Designing a nanobody against an archaeal DUF4258 protein

The target is a DUF4258 domain-containing protein from a Candidatus Woesearchaeota archaeon, or possibly one domain of it.

Target sequence: MKFSNIIIEDKIKEKILTKHRVEAEEIKRVLLSNPLVLRAKYERYMAIGKDEIYLTIIFESKKDITSIITAYHSSEAQIKLYKKKKF

Starting nanobody: QVQLVESGGGSVQAGGSLRLSCAASGRTSSLYFAAWFRQAPGKERENVAVIRLRGGKAYYAESVKGRFTISRDNAKNTVYLQMNSLKPEDTAVYYCAATGGGTRDFDDPNKYAYWGQGTQVTVSS

Backbone model:
């Protein structure tokens, strides 16, 4: 899945930084790193990827717009899934 | 399997400094995050600082920002907590913790798989 037009609203950036200790630039880099993408429900997706460290990003994708809902540091299970699927 | 051992605790006058060390042994290459927690008598264990072991990015509780610094020496598998401008309110048992995966909530002690036994820090007025 190719990511362009990534939108992270200011309230979401602040919450993700203060609660999950993830910066907006890290989210963007992980999305551009060819992450493992899984479909959750309807228009919601999960990306698991690595730039310096593993992140899991929940987003919606509609009409080539990627809207970030949340992001956090990937669990051990998610890291293992990424490694298994990406070799 | 990871073992963590803290050292460097002790007694100090208010305004003083201490440096805590947390030496890790065992399967340390699987660790991603290390943290310091503290627990004062009658209080819940609270997060003090967190460090990403890759890249070294650090995060601090508001009560210690500007006074405490978490750091790492990957060659020694050791994490440090430099505590400056110590206050009586900093008196607590300090615990080192680590985990191999991330979490949504780094303040939650239950998200850390490995713990040291703690080291006492006492700050007198």
């Amino acid at each position: 899945m190719k990511f362009s037009n990534i939108i992270i609203e200011d309230k979401i950036k602040e919450k993700i930084l203060t609660k999950h200790r993830v910066e907006a630039e890290e989210i963007k880099r992980v999305l551009l790193s060819n992450p493992l993408v899984l479909r959750a429900k309807y228009e919601r997706y999960m990306a698991i990827g690595k730039d310096e460290i593993y992140l899991t990003i929940i987003f919606e994708s509609k009409k080539d717009i990627t809207s970030i809902i949340t992001a956090y540091h990937s669990s051990e299970a998610q890291i293992k899934l990424y490694k298994k699927k990406k070799f | 399997q990871v073992q963590l051992v803290e050292s460097g605790g002790g007694s100090v006058q208010a305004g003083g400094s201490l440096r805590l060390s947390c030496a890790a042994s065992g399967r340390t290459s699987s660790l991603y995050f290390a943290a310091w927690f503290r627990q004062a008598p009658g209080k819940e264990r609270e997060n003090v600082a967190v460090i990403r072991l890759r890249g070294g990015k650090a995060y601090y509780a508001e009560s210690v920002k500007g006074r405490f610094t978490i750091s790492r020496d990957n060659a020694k598998n050791t994490v440090y907590l430099q505590m400056n401008s110590l206050k009586p309110e900093d008196t607590a048992v300090y615990y080192c913790a680590a985990t191999g995966g991330g979490t949504r909530d780094f303040d939650d002690p239950n998200k850390y798989a490995y713990w040291g036994q703690g080291t006492q820090v006492t700050v007198s007025s």

Numbering runs sequentially along each chain and follows no antibody scheme. The site on the target comprises L17 to E23, E26, the loop residues E52 and I53, and a stretch leading from a strand (Y72, H73) through S74 and S75 into a helix (E76, I79). The nanobody meets it with CDR1 (Y32, F33), CDR2 (R52, K57, Y59) and CDR3 (chiefly G102 to D107).

All structures and binding effects here are computed, and none has been measured. Each round mutates the running best nanobody, and its mutations carry forward only if the variant scores above that design.

1. G100D puts an acid in CDR3, replacing a glycine that only grazes target E76 and I79. Computed binding goes down. The variant has no reliable pose, so the reason is a guess: aspartate may repel E76 or restrict the loop.

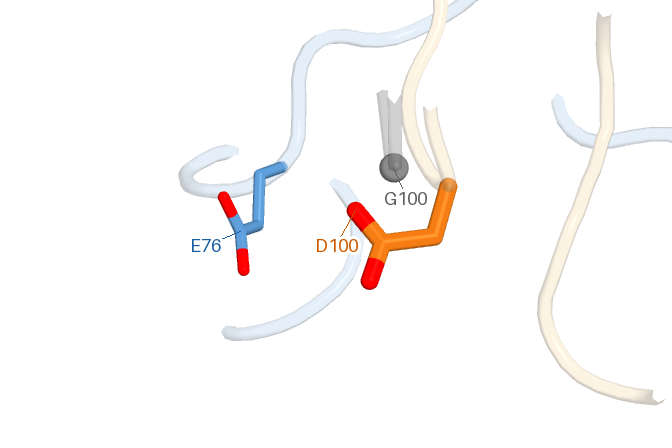
G100D beside target E76, with the old side chain in gray, the new one in orange and the target in blue. These views use one predicted model apiece and draw its polar contacts as dashes; a bond that most other predictions lack is treated as absent in the text.

2. R104V replaces a CDR3 arginine that lies against target H20 and Y72 and hydrogen-bonds to both, to H20 through its backbone. The modelled interaction gets weaker. No clear pose emerges, but short, beta-branched valine may cover the two rings poorly.

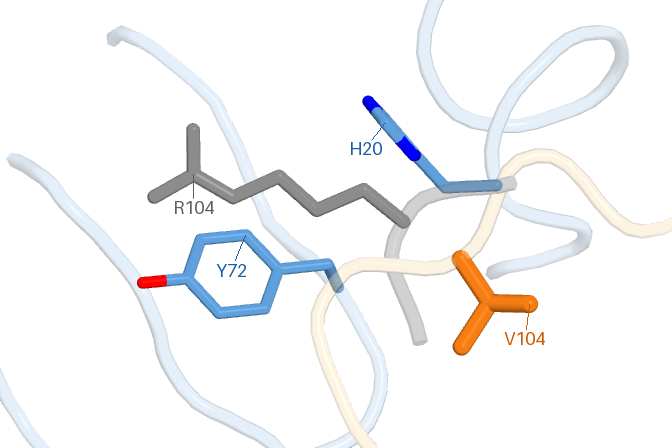
R104V with target H20 and Y72.

3. G101P changes a CDR3 glycine that brushes target S74, S75 and E76. The variant scores above the start and becomes the running best. Proline rests against E76 and I79, and probably stiffens the loop. This seems to outweigh losing the packing of binder Y32 on target Y54, that of binder R104 on target H20, and the backbone bond from binder T103 to target H73.

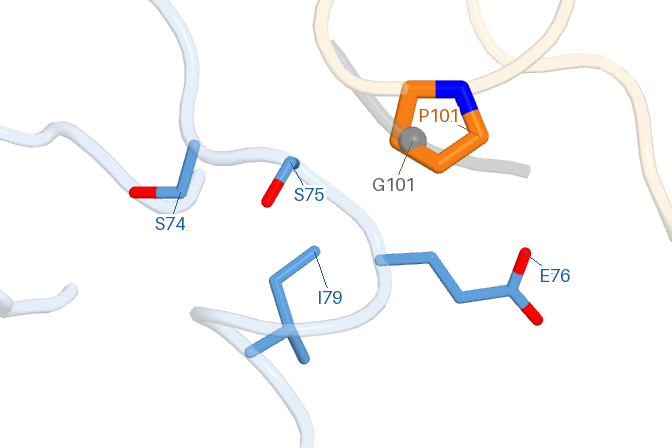
G101P with target S74, S75, E76 and I79.

4. G102S adds a small side chain to the next glycine, whose backbone hydrogen-bonds to that of target S74. Computed binding goes down sharply, and the variant cannot be placed with confidence. Such close backbone pairing may need glycine's small size or its unusual backbone angles.

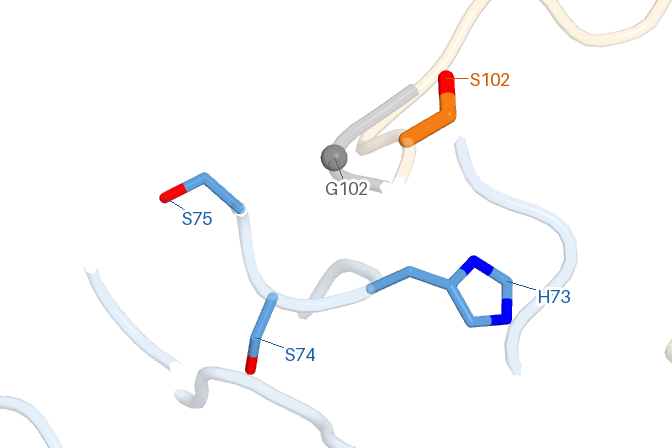
G102S with target H73, S74 and S75.

5. D105G removes a CDR3 aspartate that leans on target K19. The design scores below the running best. Glycine makes a backbone bond with K19, binder R52 pairs with target E52, and binder R104 packs against target H20 again. However, R104 loses its backbone bond to H20, and binder D107 its salt bridge to target R21. A looser loop may cost more than the new contacts return.

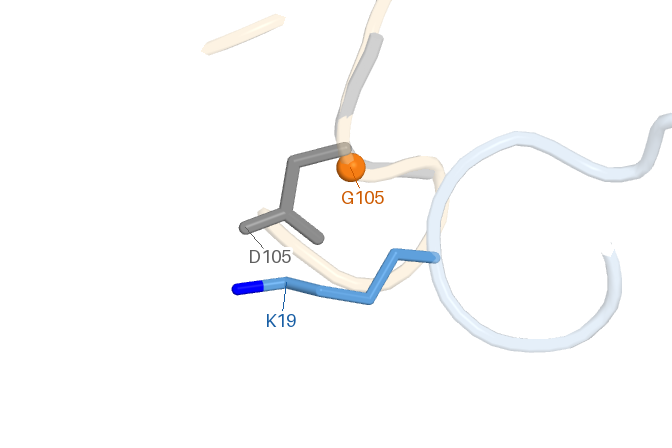
D105G with target K19.

6. F106P replaces a CDR3 ring nestled against target H20, R21 and H73. The modelled interaction weakens. Proline keeps H20 and R21 but misses H73, and binder Y32 and F33 come away from target I79 and I53, respectively. Binder D105 gains a hydrogen bond to H20, apparently too little to offset the lost packing.

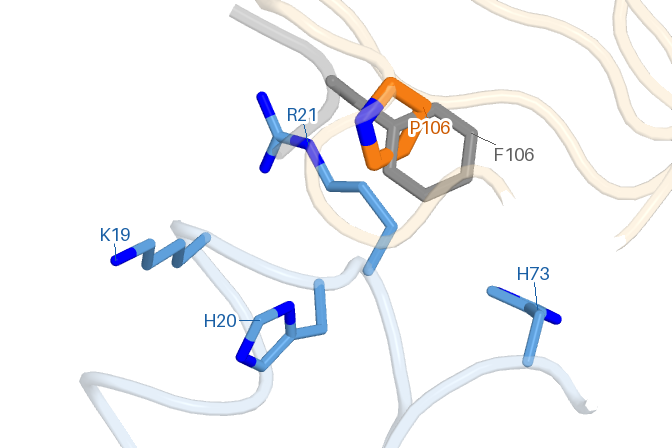
F106P with target K19, H20, R21 and H73.

7. T103V swaps a hydroxyl for a methyl on a CDR3 residue that now only skims target H73. Computed binding goes up, and the mutation is kept. Valine hardly reaches H73 either, but binder R52 gains packing against it and a salt bridge to target E52. The benefit may therefore be indirect, through the way the loops settle.

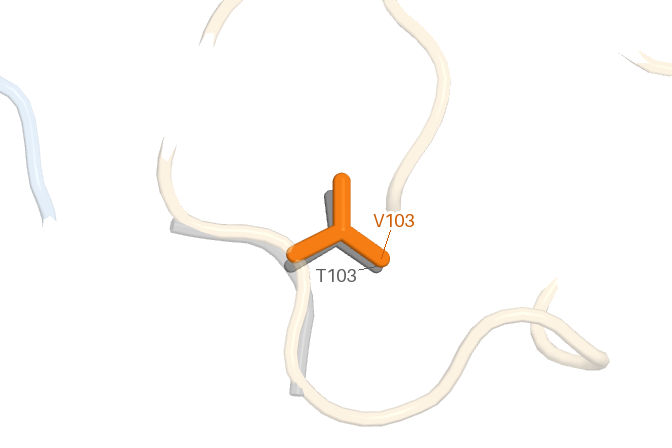
T103V, with no target residue near enough to draw.

8. F33L replaces the CDR1 phenylalanine that sits against target I53 and H73. This scores far below the running best and yields no dependable pose. Leucine is also hydrophobic, so the size and flatness of the ring probably matter.

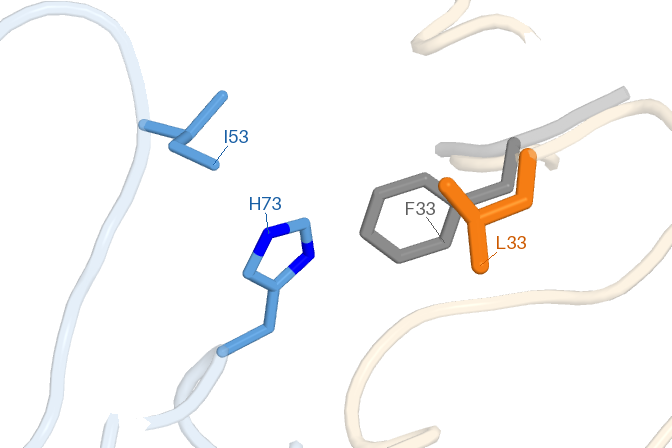
F33L with target I53 and H73.

9. R54S shortens a CDR2 arginine in marginal contact with target E52. Computed binding is about the same, so arginine stays. Serine is just as peripheral, which suggests that this side chain contributes little. Binder R52 loses its packing against target H73 at no evident cost.

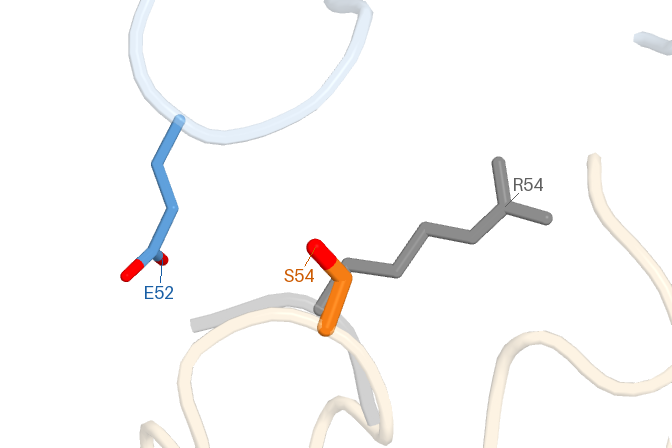
R54S with target E52.

10. K111E reverses the charge of a CDR3 residue with no lasting target contact. The modelled interaction gets stronger, and E111 joins the running best. Glutamate makes no lasting contact either, so the contacts do not explain the gain.

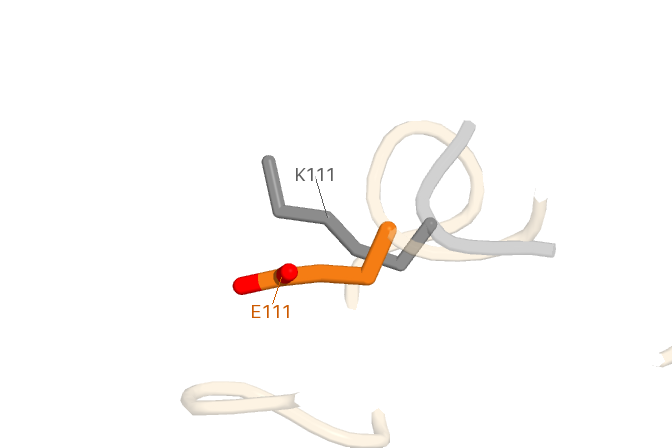
K111E, with no target residue near enough to draw.

11. Y32F removes the hydroxyl from a CDR1 tyrosine resting on target I79. The variant scores about level with the running best, which keeps tyrosine. Phenylalanine makes the same contact, so the hydroxyl appears dispensable.

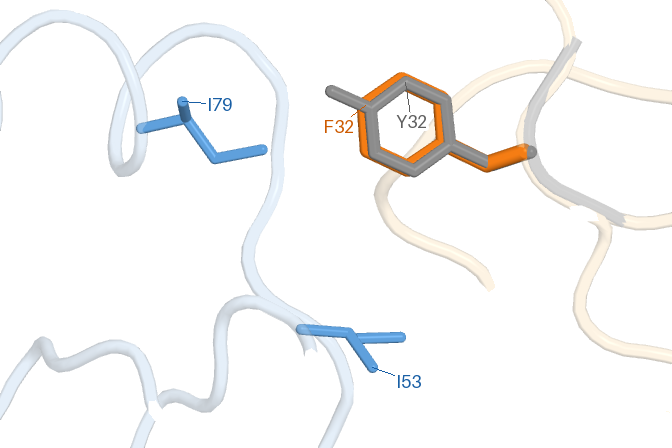
Y32F with target I53 and I79.

12. G102R puts a long, charged side chain on the glycine paired with the backbone of target S74. The modelled interaction gets much weaker. Arginine lies against target S75 and the S74 bond is gone. Together with the serine result, this suggests that even a small side chain disturbs the pairing.

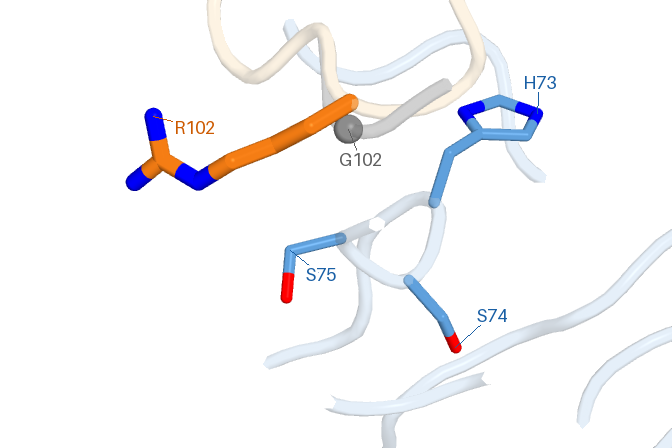
G102R with target H73, S74 and S75.

13. G55R/G102Y/F106Y alters a CDR2 glycine at the edge of target E52, the glycine bonded to target S74, and the ring against target H20, R21 and H73, whose backbone now bonds to target K19. Computed binding falls steeply, with no trustworthy pose. G102Y is a suspect given the earlier rounds, but this variant cannot separate the three effects.

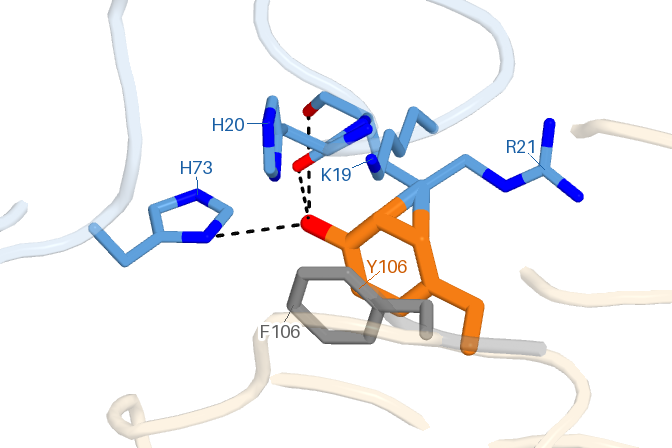
F106Y, one of this round's mutations, with target K19, H20, R21 and H73.

14. F106Y alone adds a hydroxyl to that ring beside target H20, R21 and H73. It scores far below the running best. Tyrosine keeps the K19 bond and the H20 and R21 contacts but loses H73. Binder Y32 leaves target I79, and binder Y59 shifts its hydrogen bond from target R21 to E23. The hydroxyl probably fits badly and displaces the binder. Proline here also lost the H73 and I79 contacts.

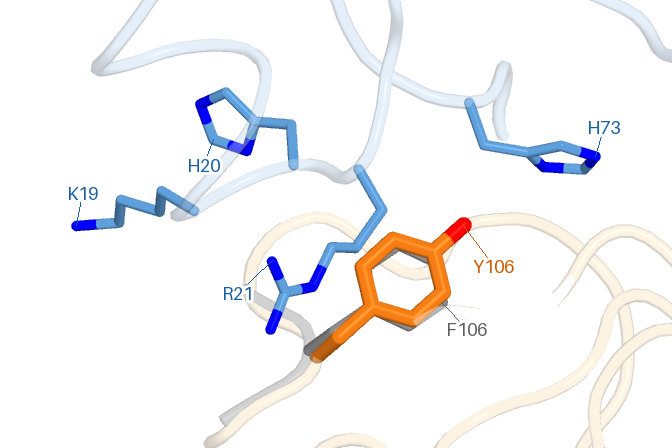
F106Y with target K19, H20, R21 and H73.

15. G55V/P101E/R104L changes the glycine near target E52, the proline on target E76 and I79, and the arginine bonded to target H20 and Y72. Computed binding goes far down. Valine stays peripheral, while leucine packs against H20 and Y72 and keeps only the H20 bond. Glutamate retains I79 but loses E76, and binder Y32 slips off I79. Repulsion between binder E101 and target E76 is plausible, though no variant isolates it.

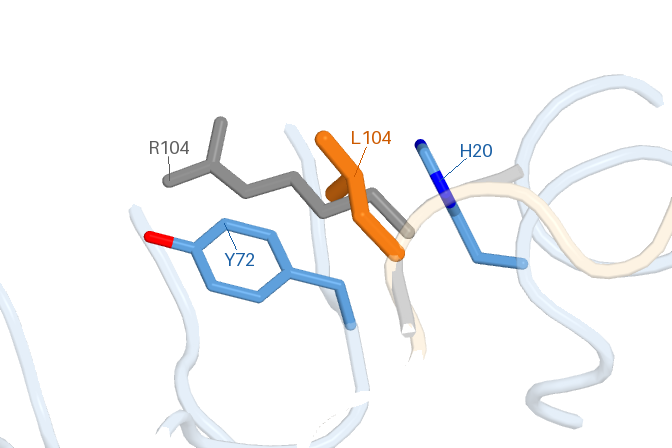
R104L, one of this round's mutations, with target H20 and Y72.

16. R54S/R104Y/N110K changes the arginine near target E52, the arginine on target H20 and Y72, and a CDR3 asparagine without steady target contact. The modelled interaction strengthens, and all three are kept. Tyrosine spreads over target K19, H20 and Y72 and preserves the backbone bond to H20, while binder Y32 regains target I53. Binder S54 stays marginal and K110 finds no steady partner. A broad ring may cover this patch better than valine could, and R54S alone was neutral, but R104Y and N110K are never tested separately.

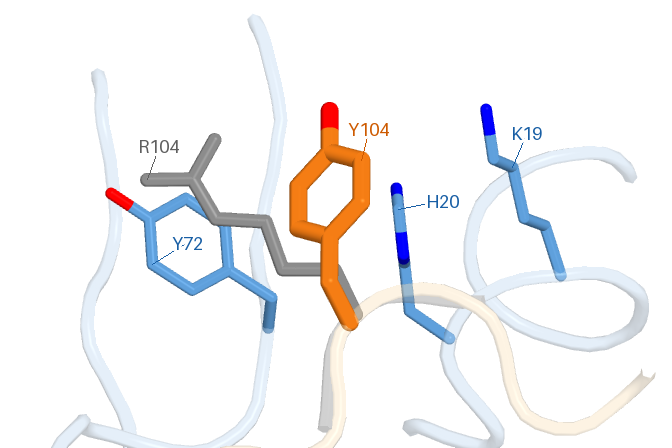
R104Y, one of this round's mutations, with target K19, H20 and Y72.

17. Y32D substitutes a small acid for the CDR1 ring now lying on target I53 and I79. The variant scores far below the running best, and its pose is uncertain. Since phenylalanine was tolerated, the likely cause is trading a ring for a charge beside two hydrophobic side chains.

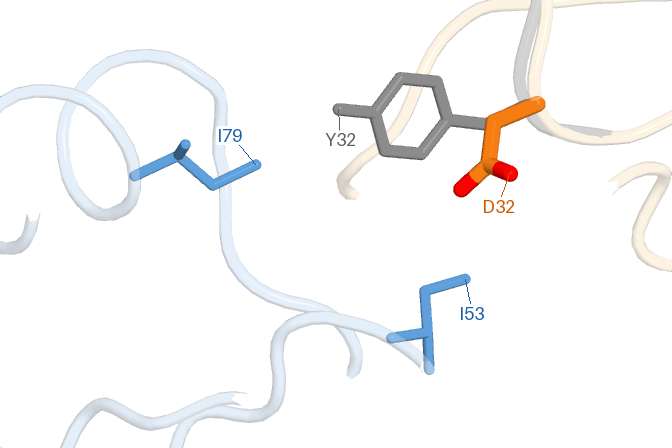
Y32D laid onto the earlier design's pose, with target I53 and I79.

The best design overall comes from round 16. It carries R54S/G101P/T103V/R104Y/N110K/K111E, scores far above the start in computed binding, and has a confidently predicted interface.

Final nanobody: QVQLVESGGGSVQAGGSLRLSCAASGRTSSLYFAAWFRQAPGKERENVAVIRLSGGKAYYAESVKGRFTISRDNAKNTVYLQMNSLKPEDTAVYYCAATGPGVYDFDDPKEYAYWGQGTQVTVSS

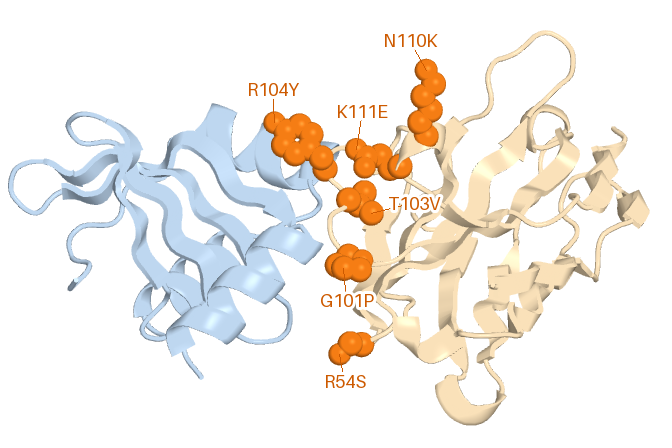
The final complex, with the target pale blue, the binder pale orange and the side chains that differ from the start as orange spheres.

Against this target, the predictions favor a CDR3 that combines backbone hydrogen bonds with close packing. That means proline at 101 against target E76 and I79, glycine at 102 to pair with target S74, and phenylalanine at 106 against target H20, R21 and H73. Position 104 appears to suit a large side chain, tyrosine or arginine, spanning target H20 and Y72, and aspartate is preferred to glycine at 105. Valine at 103 and glutamate at 111 raise computed binding with little or no direct contact.

In CDR1, the predictions favor aromatic rings at 32 and 33 over target I53, H73 and I79. In CDR2, R52 forms salt bridges with target E26 and E52, and K57 with target E23, while Y59 lies against target L17 and R21, although these three positions are never varied. The predictions argue against any side chain at binder position 102, aspartate at 32 or 100, valine at 104, removing the aromatic ring at 33 or 106, and even an added hydroxyl at 106.